# Designing a nanobody against a DUF2249 domain-containing protein

The target, a DUF2249 domain-containing protein from Betaproteobacteria: MTGAGAPGARTWNADDGLHVDVRGLQAPQPLVLILQMVHEVGPHGVLIVHHDRDPLLLYPELVQIGWWAERIPGEPGEVRLRLAAAP

The starting nanobody, numbered sequentially along its chain: QVQLVESGGGLVQAGGTLKLSCAASGSVSSIFYMAWYRQAPGKQRELVASIFSDGVIYYADSVKGRFTISKDNAENTLYLRMNSLKPEDTAVYYCKALSFEGGDDYAYWGQGTQVTVSS

The two are predicted to dock like this:
């Protein structure tokens, strides 16, 4: 079953969460899409973000809505993040 | 650069209504997200409602059905209409904006406006 996809980003479900690939998108689209998906997934969801840079403004925005980001292993040149509601 | 100025706060009895305004100035065409936050004494600041430039809106569960966020793009003013106010809504309300300027994203906050709801 496909979830709601944001325009301009590829999304897919996997065992570790809902994935979104924002690489190649121009600012502010990565931040917009990630924040919208965080709201859509809800407090029990997990979002795996595939980014081409470290999204420094994202982290305080997540904290302000009770979420947390963890850097996880990704491909060379990739910043991969696991987003979930803070414990 | 964006400047945000909130107004419309005050003292109101429970069950009452208030309308908050947040006037944005400066690089306002670069704003892609605006929101209302609030902070009650002794509590953490919390998101109340937000609106993206494409019109997508989110509300905190505690205010859904009672509060309405809206934005007047011609006046660059964000609103929060608060109905059925409860003493638990007492807080300083802050306006926030995210903008994209010169190849990067920025966050801006207003100074806040006090809302006090008496029993």
């Amino acid at each position: 079953m496909t979830g709601a996809g944001a325009p301009g980003a590829r999304t897919w479900n996997a065992d570790d969460g809902l994935h979104v690939d924002v690489r190649g998108l121009q600012a502010p689209q990565p931040l917009v899409l990630i924040l919208q998906m965080v709201h859509e997934v809800g407090p029990h969801g997990v979002l795996i973000v595939h980014h081409d840079r470290d999204p420094l403004l994202l982290y305080p925005e997540l904290v302000q809505i009770g979420w947390w980001a963890e850097r996880i292993p990704g491909e060379p040149g990739e910043v991969r993040l696991r987003l979930a509601a803070a414990p | 650069q964006v400047q945000l100025v909130e107004s419309g706060g005050g003292l109101v009895q429970a069950g009452g209504t208030l309308k908050l305004s947040c006037a944005a100035s400066g690089s306002v065409s670069s704003i892609f997200y605006m929101a209302w936050y609030r902070q009650a004494p002794g509590k953490q600041r919390e998101l109340v409602a937000s609106i993206f430039s494409d019109g997508v809106i989110y509300y905190a569960d505690s205010v859904k059905g009672r509060f309405t966020i809206s934005k007047d793009n011609a006046e660059n003013t964000l609103y929060l209409r608060m109905n059925s106010l409860k003493p638990e809504d007492t807080a300083v309300y802050y306006c926030k904006a995210l903008s994209f300027e010169g190849g990067d994203d920025y966050a801006y906050w207003g100074q806040g406006t006090q809302v006090t709801v008496s029993s």

All structures and binding outcomes here come from computational prediction, not from measurement.

## CDR2 and CDR3 side chains

Can the D54→L variant out-bind the starting design, our first reference?

Result: No, it is predicted to fall far short. In CDR2, D54 hydrogen-bonds to target Q36, and with leucine no reliable complex emerges. Leucine is similar in size, but its side chain cannot make that bond, which may explain the loss.

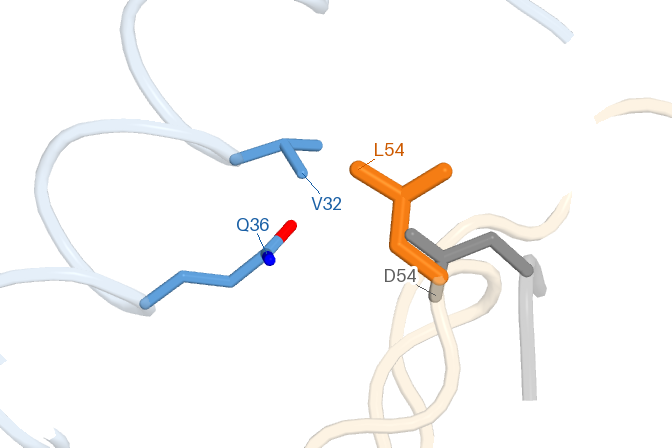
D54→L, with the old side chain in gray, the new one in orange, and target V32 and Q36 in blue. Dashes in these pictures mark polar contacts in a single prediction; the description keeps to bonds found in a majority of the models.

True or false: would the Y58→S variant outperform the reference?

Result: False, the two are predicted to roughly tie. Y58 in CDR2 rests against target Q36 and H39 and hydrogen-bonds to the Q36 backbone. Serine keeps only the H39 contact, suggesting that tyrosine's hold on Q36 is dispensable. The reference keeps Y58.

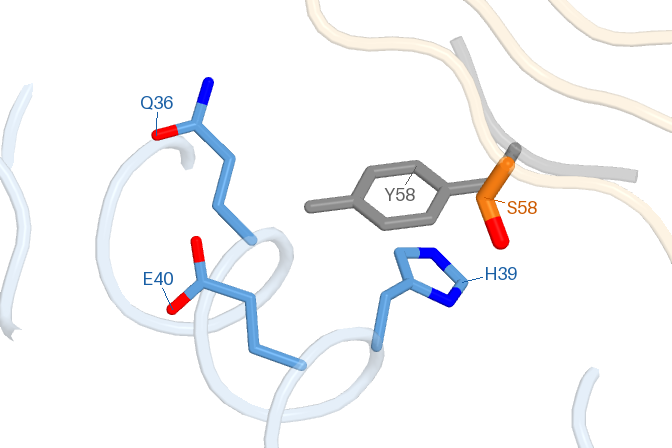
Y58→S beside target Q36, H39 and E40.

How does D105→R rate as a change to binding?

Result: Very harmful, by prediction. D105 in CDR3 lies against target P28, L31 and L57, whereas the arginine variant has no dependable placement. A long, positive side chain may be hard to accommodate beside these nonpolar residues.

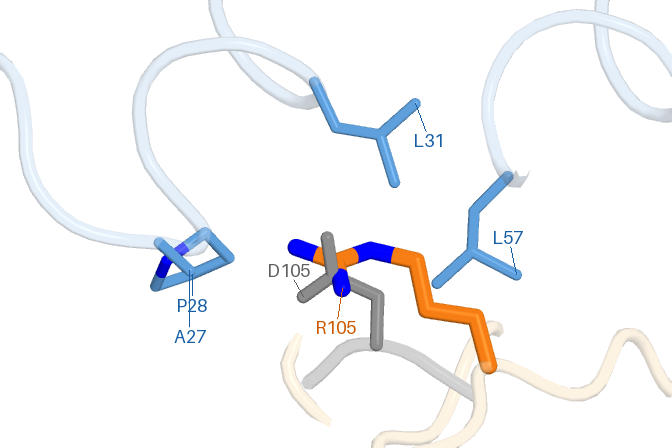
D105→R beside target A27, P28, L31 and L57.

Verdict on Y58→R?

Result: Detrimental to modelled binding. Arginine at this CDR2 position touches target H39 and hydrogen-bonds to its side chain and backbone, but lets go of Q36. Serine gives up Q36 without penalty, so the cost may lie in arginine's charge or length.

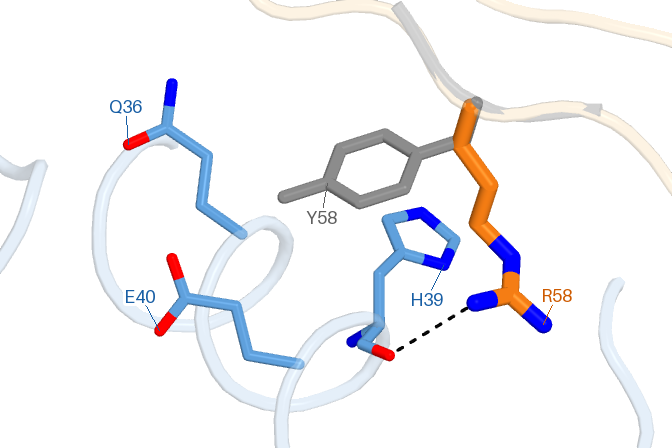
Y58→R with target Q36, H39 and E40.

## CDR1 and the flanks of CDR3

For binding, is the F32→L variant an upgrade or a downgrade?

Result: A large predicted downgrade. F32 in CDR1 covers a hydrophobic patch formed by target P28, L31 and V32. Leucine is also hydrophobic, yet leaves the binding mode uncertain, so the patch probably needs the ring's breadth.

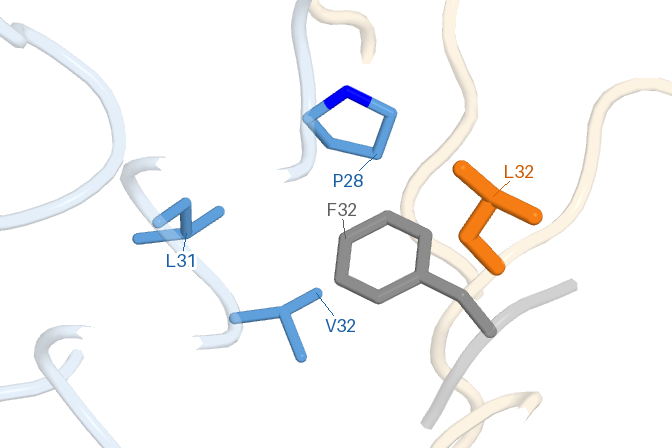
F32→L beside target P28, L31 and V32.

Can the L98→R variant out-bind the reference?

Result: No, its computed binding is far poorer. L98 in CDR3 leans on target E61. Arginine could in principle pair with that glutamate, but no convincing complex forms. Binder K96 already pairs with E61, and a second positive side chain may crowd it.

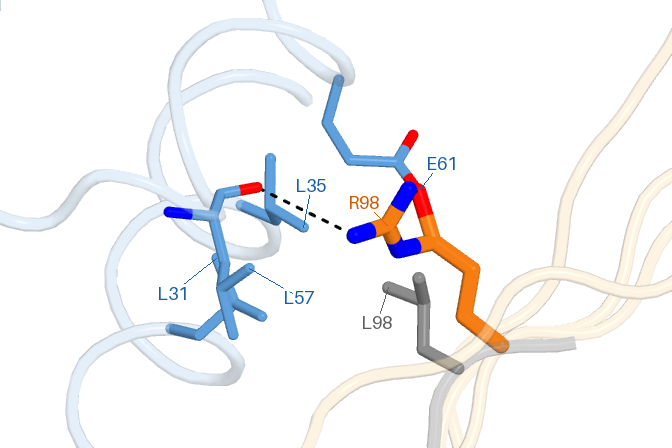
L98→R among target L31, L35, L57 and E61.

True or false: would the L98→K variant bind better than the reference?

Result: False, it is expected to underperform badly. Leucine's contact with target E61 again gives way to an uncertain placement. Since lysine is slimmer than arginine and also fails, positive charge or lost hydrophobic packing is the likely problem.

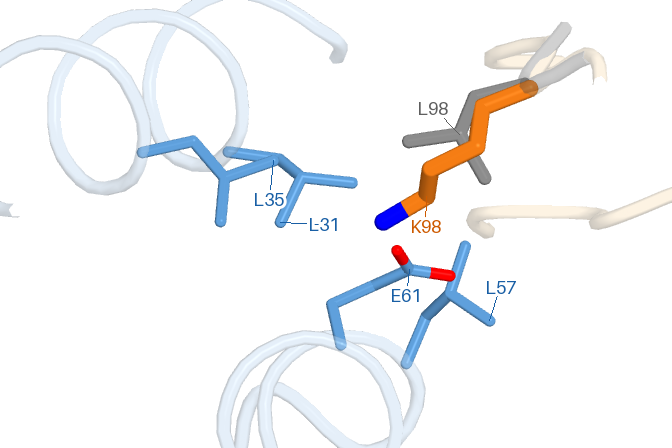
L98→K laid onto the earlier design's pose, with target L31, L35, L57 and E61.

How does the F32→E replacement rate?

Result: Very harmful to predicted binding. Without the CDR1 ring on target P28, L31 and V32, the nanobody cannot be placed reliably. Burying a carboxylate against these nonpolar residues would probably strip away its water with little in return.

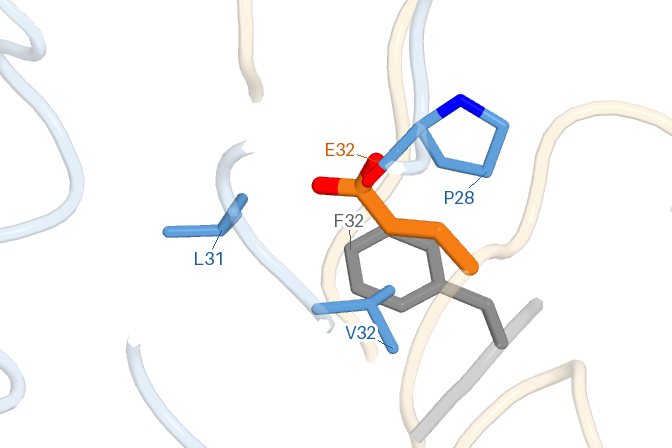
F32→E with target P28, L31 and V32.

Verdict on Y106→F?

Result: Strongly detrimental in the prediction. Y106 in CDR3 only grazes target L57, yet removing its hydroxyl leaves no trustworthy complex. The contacts do not explain so large an effect.

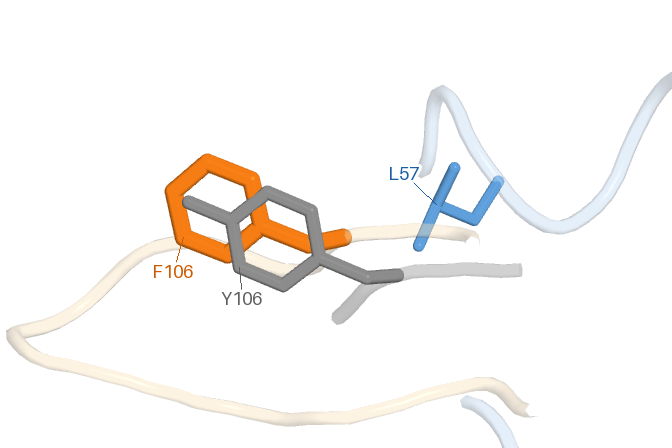
Y106→F near target L57.

## Facing the target's helices

Is the F52→H variant an upgrade or a downgrade?

Result: A steep downgrade in modelled binding. F52 in CDR2 sits on V32, L35 and Q36 of a target helix, while histidine gives no clear binding mode. Its smaller, more polar ring probably suits the valine and leucine poorly.

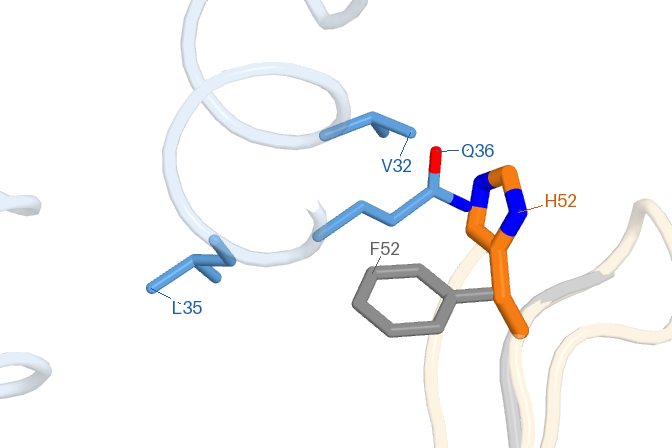
F52→H laid onto the earlier design's pose, with target V32, L35 and Q36.

Can the K96→D variant out-bind the reference?

Result: No, it is predicted to trail far behind. K96 in CDR3 forms a salt bridge with target E61 and a hydrogen bond with Q64. With aspartate the complex is unresolved, plausibly because attraction to E61 turns into repulsion.

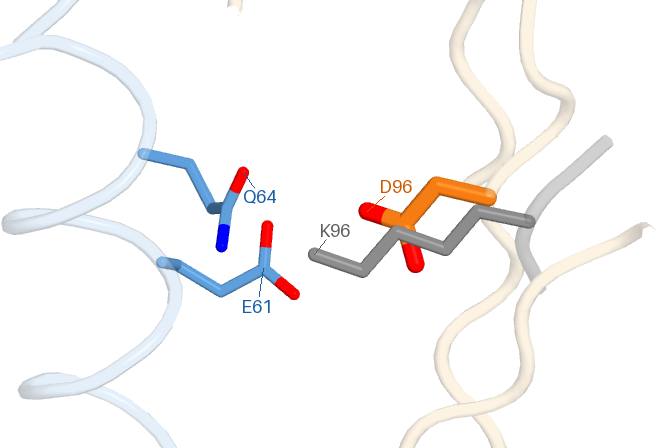
K96→D beside target E61 and Q64.

True or false: would the Y106→M variant outperform the reference?

Result: True, it is predicted to bind better and becomes the reference. Methionine, like tyrosine, only brushes target L57, and binder framework residue W109 loses its contact with target Q64. These contacts do not explain the gain, though a flexible chain might let CDR3 settle in a way neither ring allows.

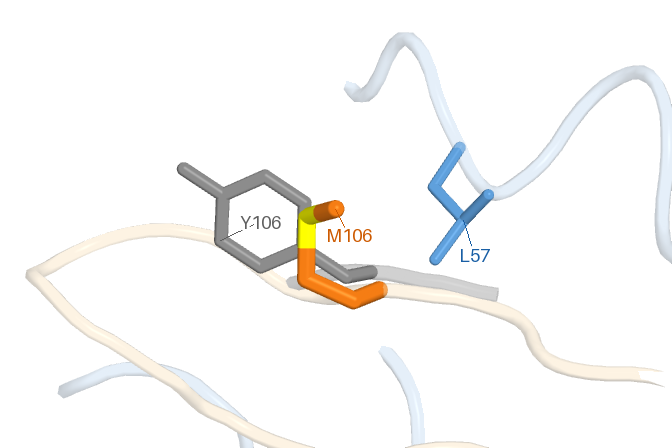
Y106→M near target L57.

How does D105→V rate as a change to binding?

Result: Harmful, by prediction. Valine keeps the contacts with target L31 and L57 that aspartate makes in the current reference. Elsewhere, binder Y58 loses the hydrogen bond and packing it now has with target E40, so this CDR3 replacement may shift how the whole nanobody sits.

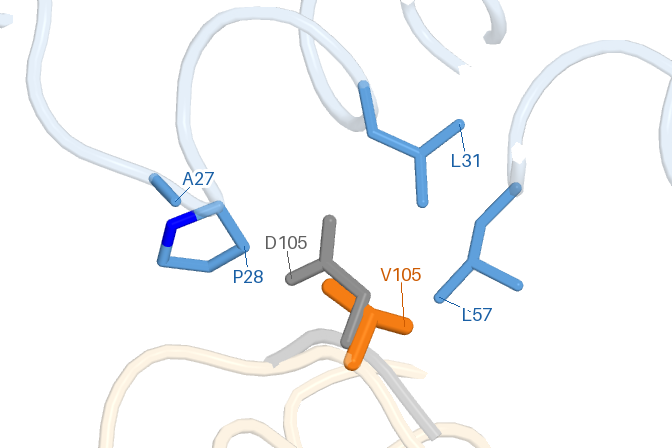
D105→V with target A27, P28, L31 and L57.

Verdict on V56→K?

Result: Beneficial to computed binding, and the reference now carries it alongside M106. Valine in CDR2 hardly reaches target Q36, whereas lysine lies against it, although binder Y58 loses its hydrogen bond to the Q36 backbone. The longer reach may help, as may a positive charge near target E40.

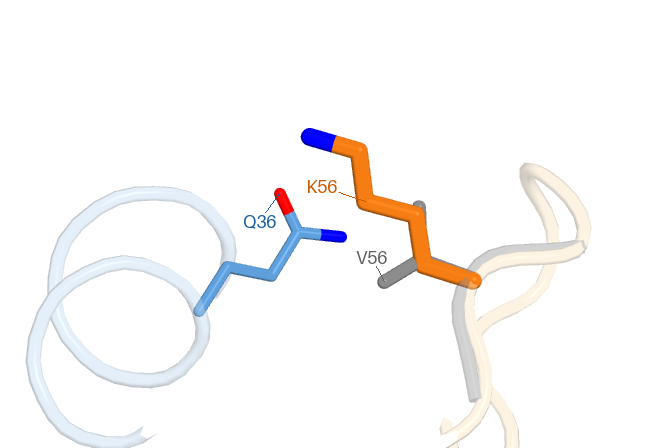
V56→K beside target Q36.

## Across the three CDRs

Is the F52→R variant an upgrade or a downgrade?

Result: A large predicted downgrade. The CDR2 ring spans target V32, L35 and Q36, and arginine yields no credible complex. As with histidine, a polar group seems a poor match for this mostly hydrophobic surface.

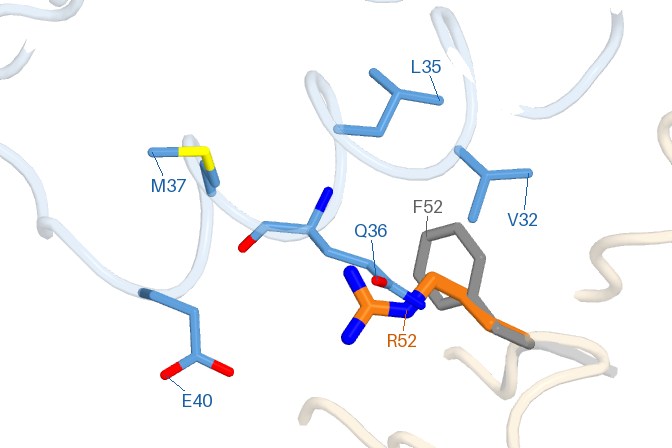
F52→R laid onto the earlier design's pose, with target V32, L35, Q36, M37 and E40.

Can the V28→T variant out-bind the reference?

Result: No, it roughly ties in the prediction, so V28 stays. Neither side chain at this CDR1 position makes lasting contact with the target, which is probably why the similarly shaped replacement matters little.

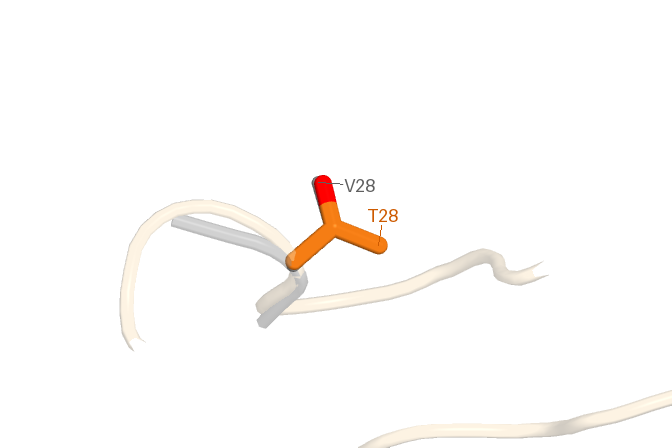
V28→T, with no target residue close enough to be drawn.

True or false: would the D105→E variant bind better than the reference?

Result: True, it is expected to do so, and it becomes the reference. Glutamate in CDR3 meets target L31 and L57 just as aspartate does, so the contacts alone do not explain the gain. Its extra methylene may improve the fit while letting the charge reach water.

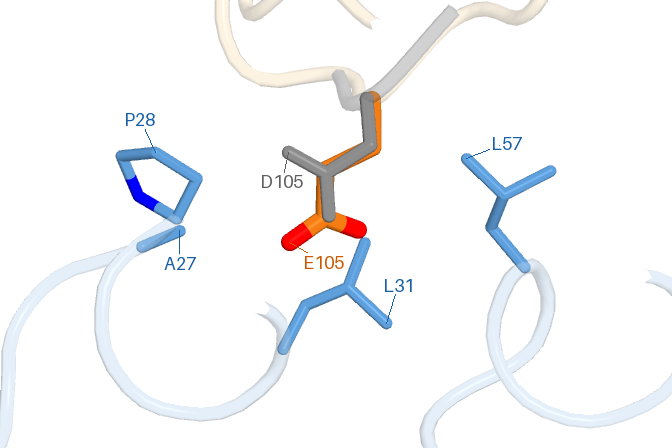
D105→E beside target A27, P28, L31 and L57.

How does the F52→L replacement rate?

Result: Very harmful to modelled binding. Leucine in CDR2 holds target L35 and Q36 but loses V32. Binder L47 leaves target I65, and binder Y58 loses its packing against target Q36 and its hydrogen bond to E40. Binder Y33 and Y37 gain hydrogen bonds to target E61, suggesting that the nanobody shifts into a different, poorer fit.

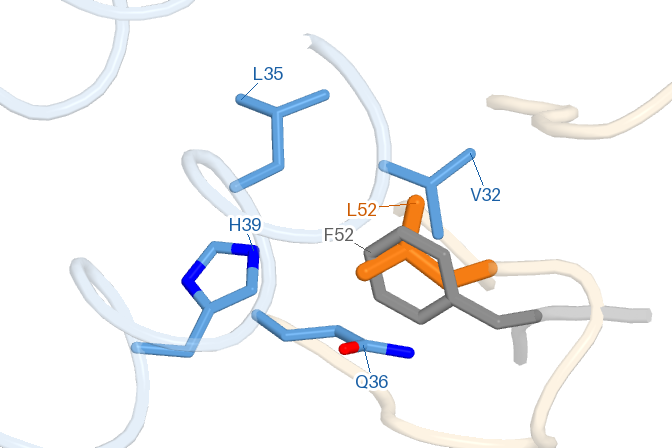
F52→L with target V32, L35, Q36 and H39.

## The whole interface

The best design carries V56→K, D105→E and Y106→M. It has a confidently modelled interface and is predicted to bind far better than the start.

Its sequence: QVQLVESGGGLVQAGGTLKLSCAASGSVSSIFYMAWYRQAPGKQRELVASIFSDGKIYYADSVKGRFTISKDNAENTLYLRMNSLKPEDTAVYYCKALSFEGGDEMAYWGQGTQVTVSS

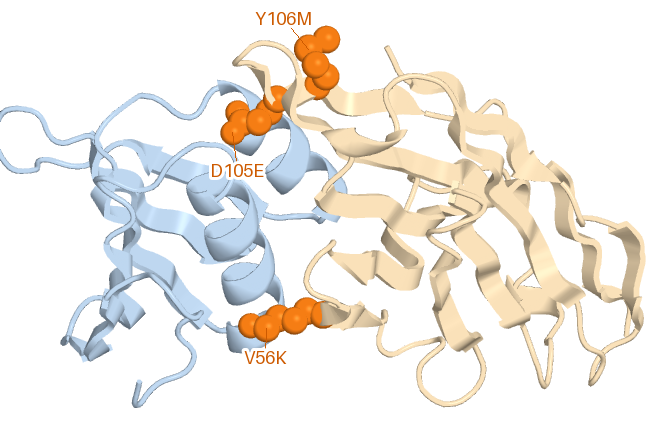
The final complex, with the target in pale blue, the binder in pale orange, and side chains that differ from the start as orange spheres.

What does this target want from a binder?

The predictions favor phenylalanine at binder positions 32 and 52, covering target P28, L31, V32 and L35. They also favor K96 paired with target E61 and Q64, with nonpolar L98 alongside. Binder Y37, L47 and F100 touch target Q64, I65 and A27/P28 respectively, but are untested.

In CDR2, the predictions favor D54 hydrogen-bonding to target Q36, and K56, which forms a salt bridge with target E40 in the final complex. Binder position 58 accepts tyrosine or, in the starting design, serine. In CDR3, glutamate does best at 105 and methionine at 106.

The replacements to avoid, by these predictions, are smaller or polar residues at 32 and 52, leucine at 54, charge reversal at 96, positive residues at 58, 98 and 105, valine at 105 and phenylalanine at 106.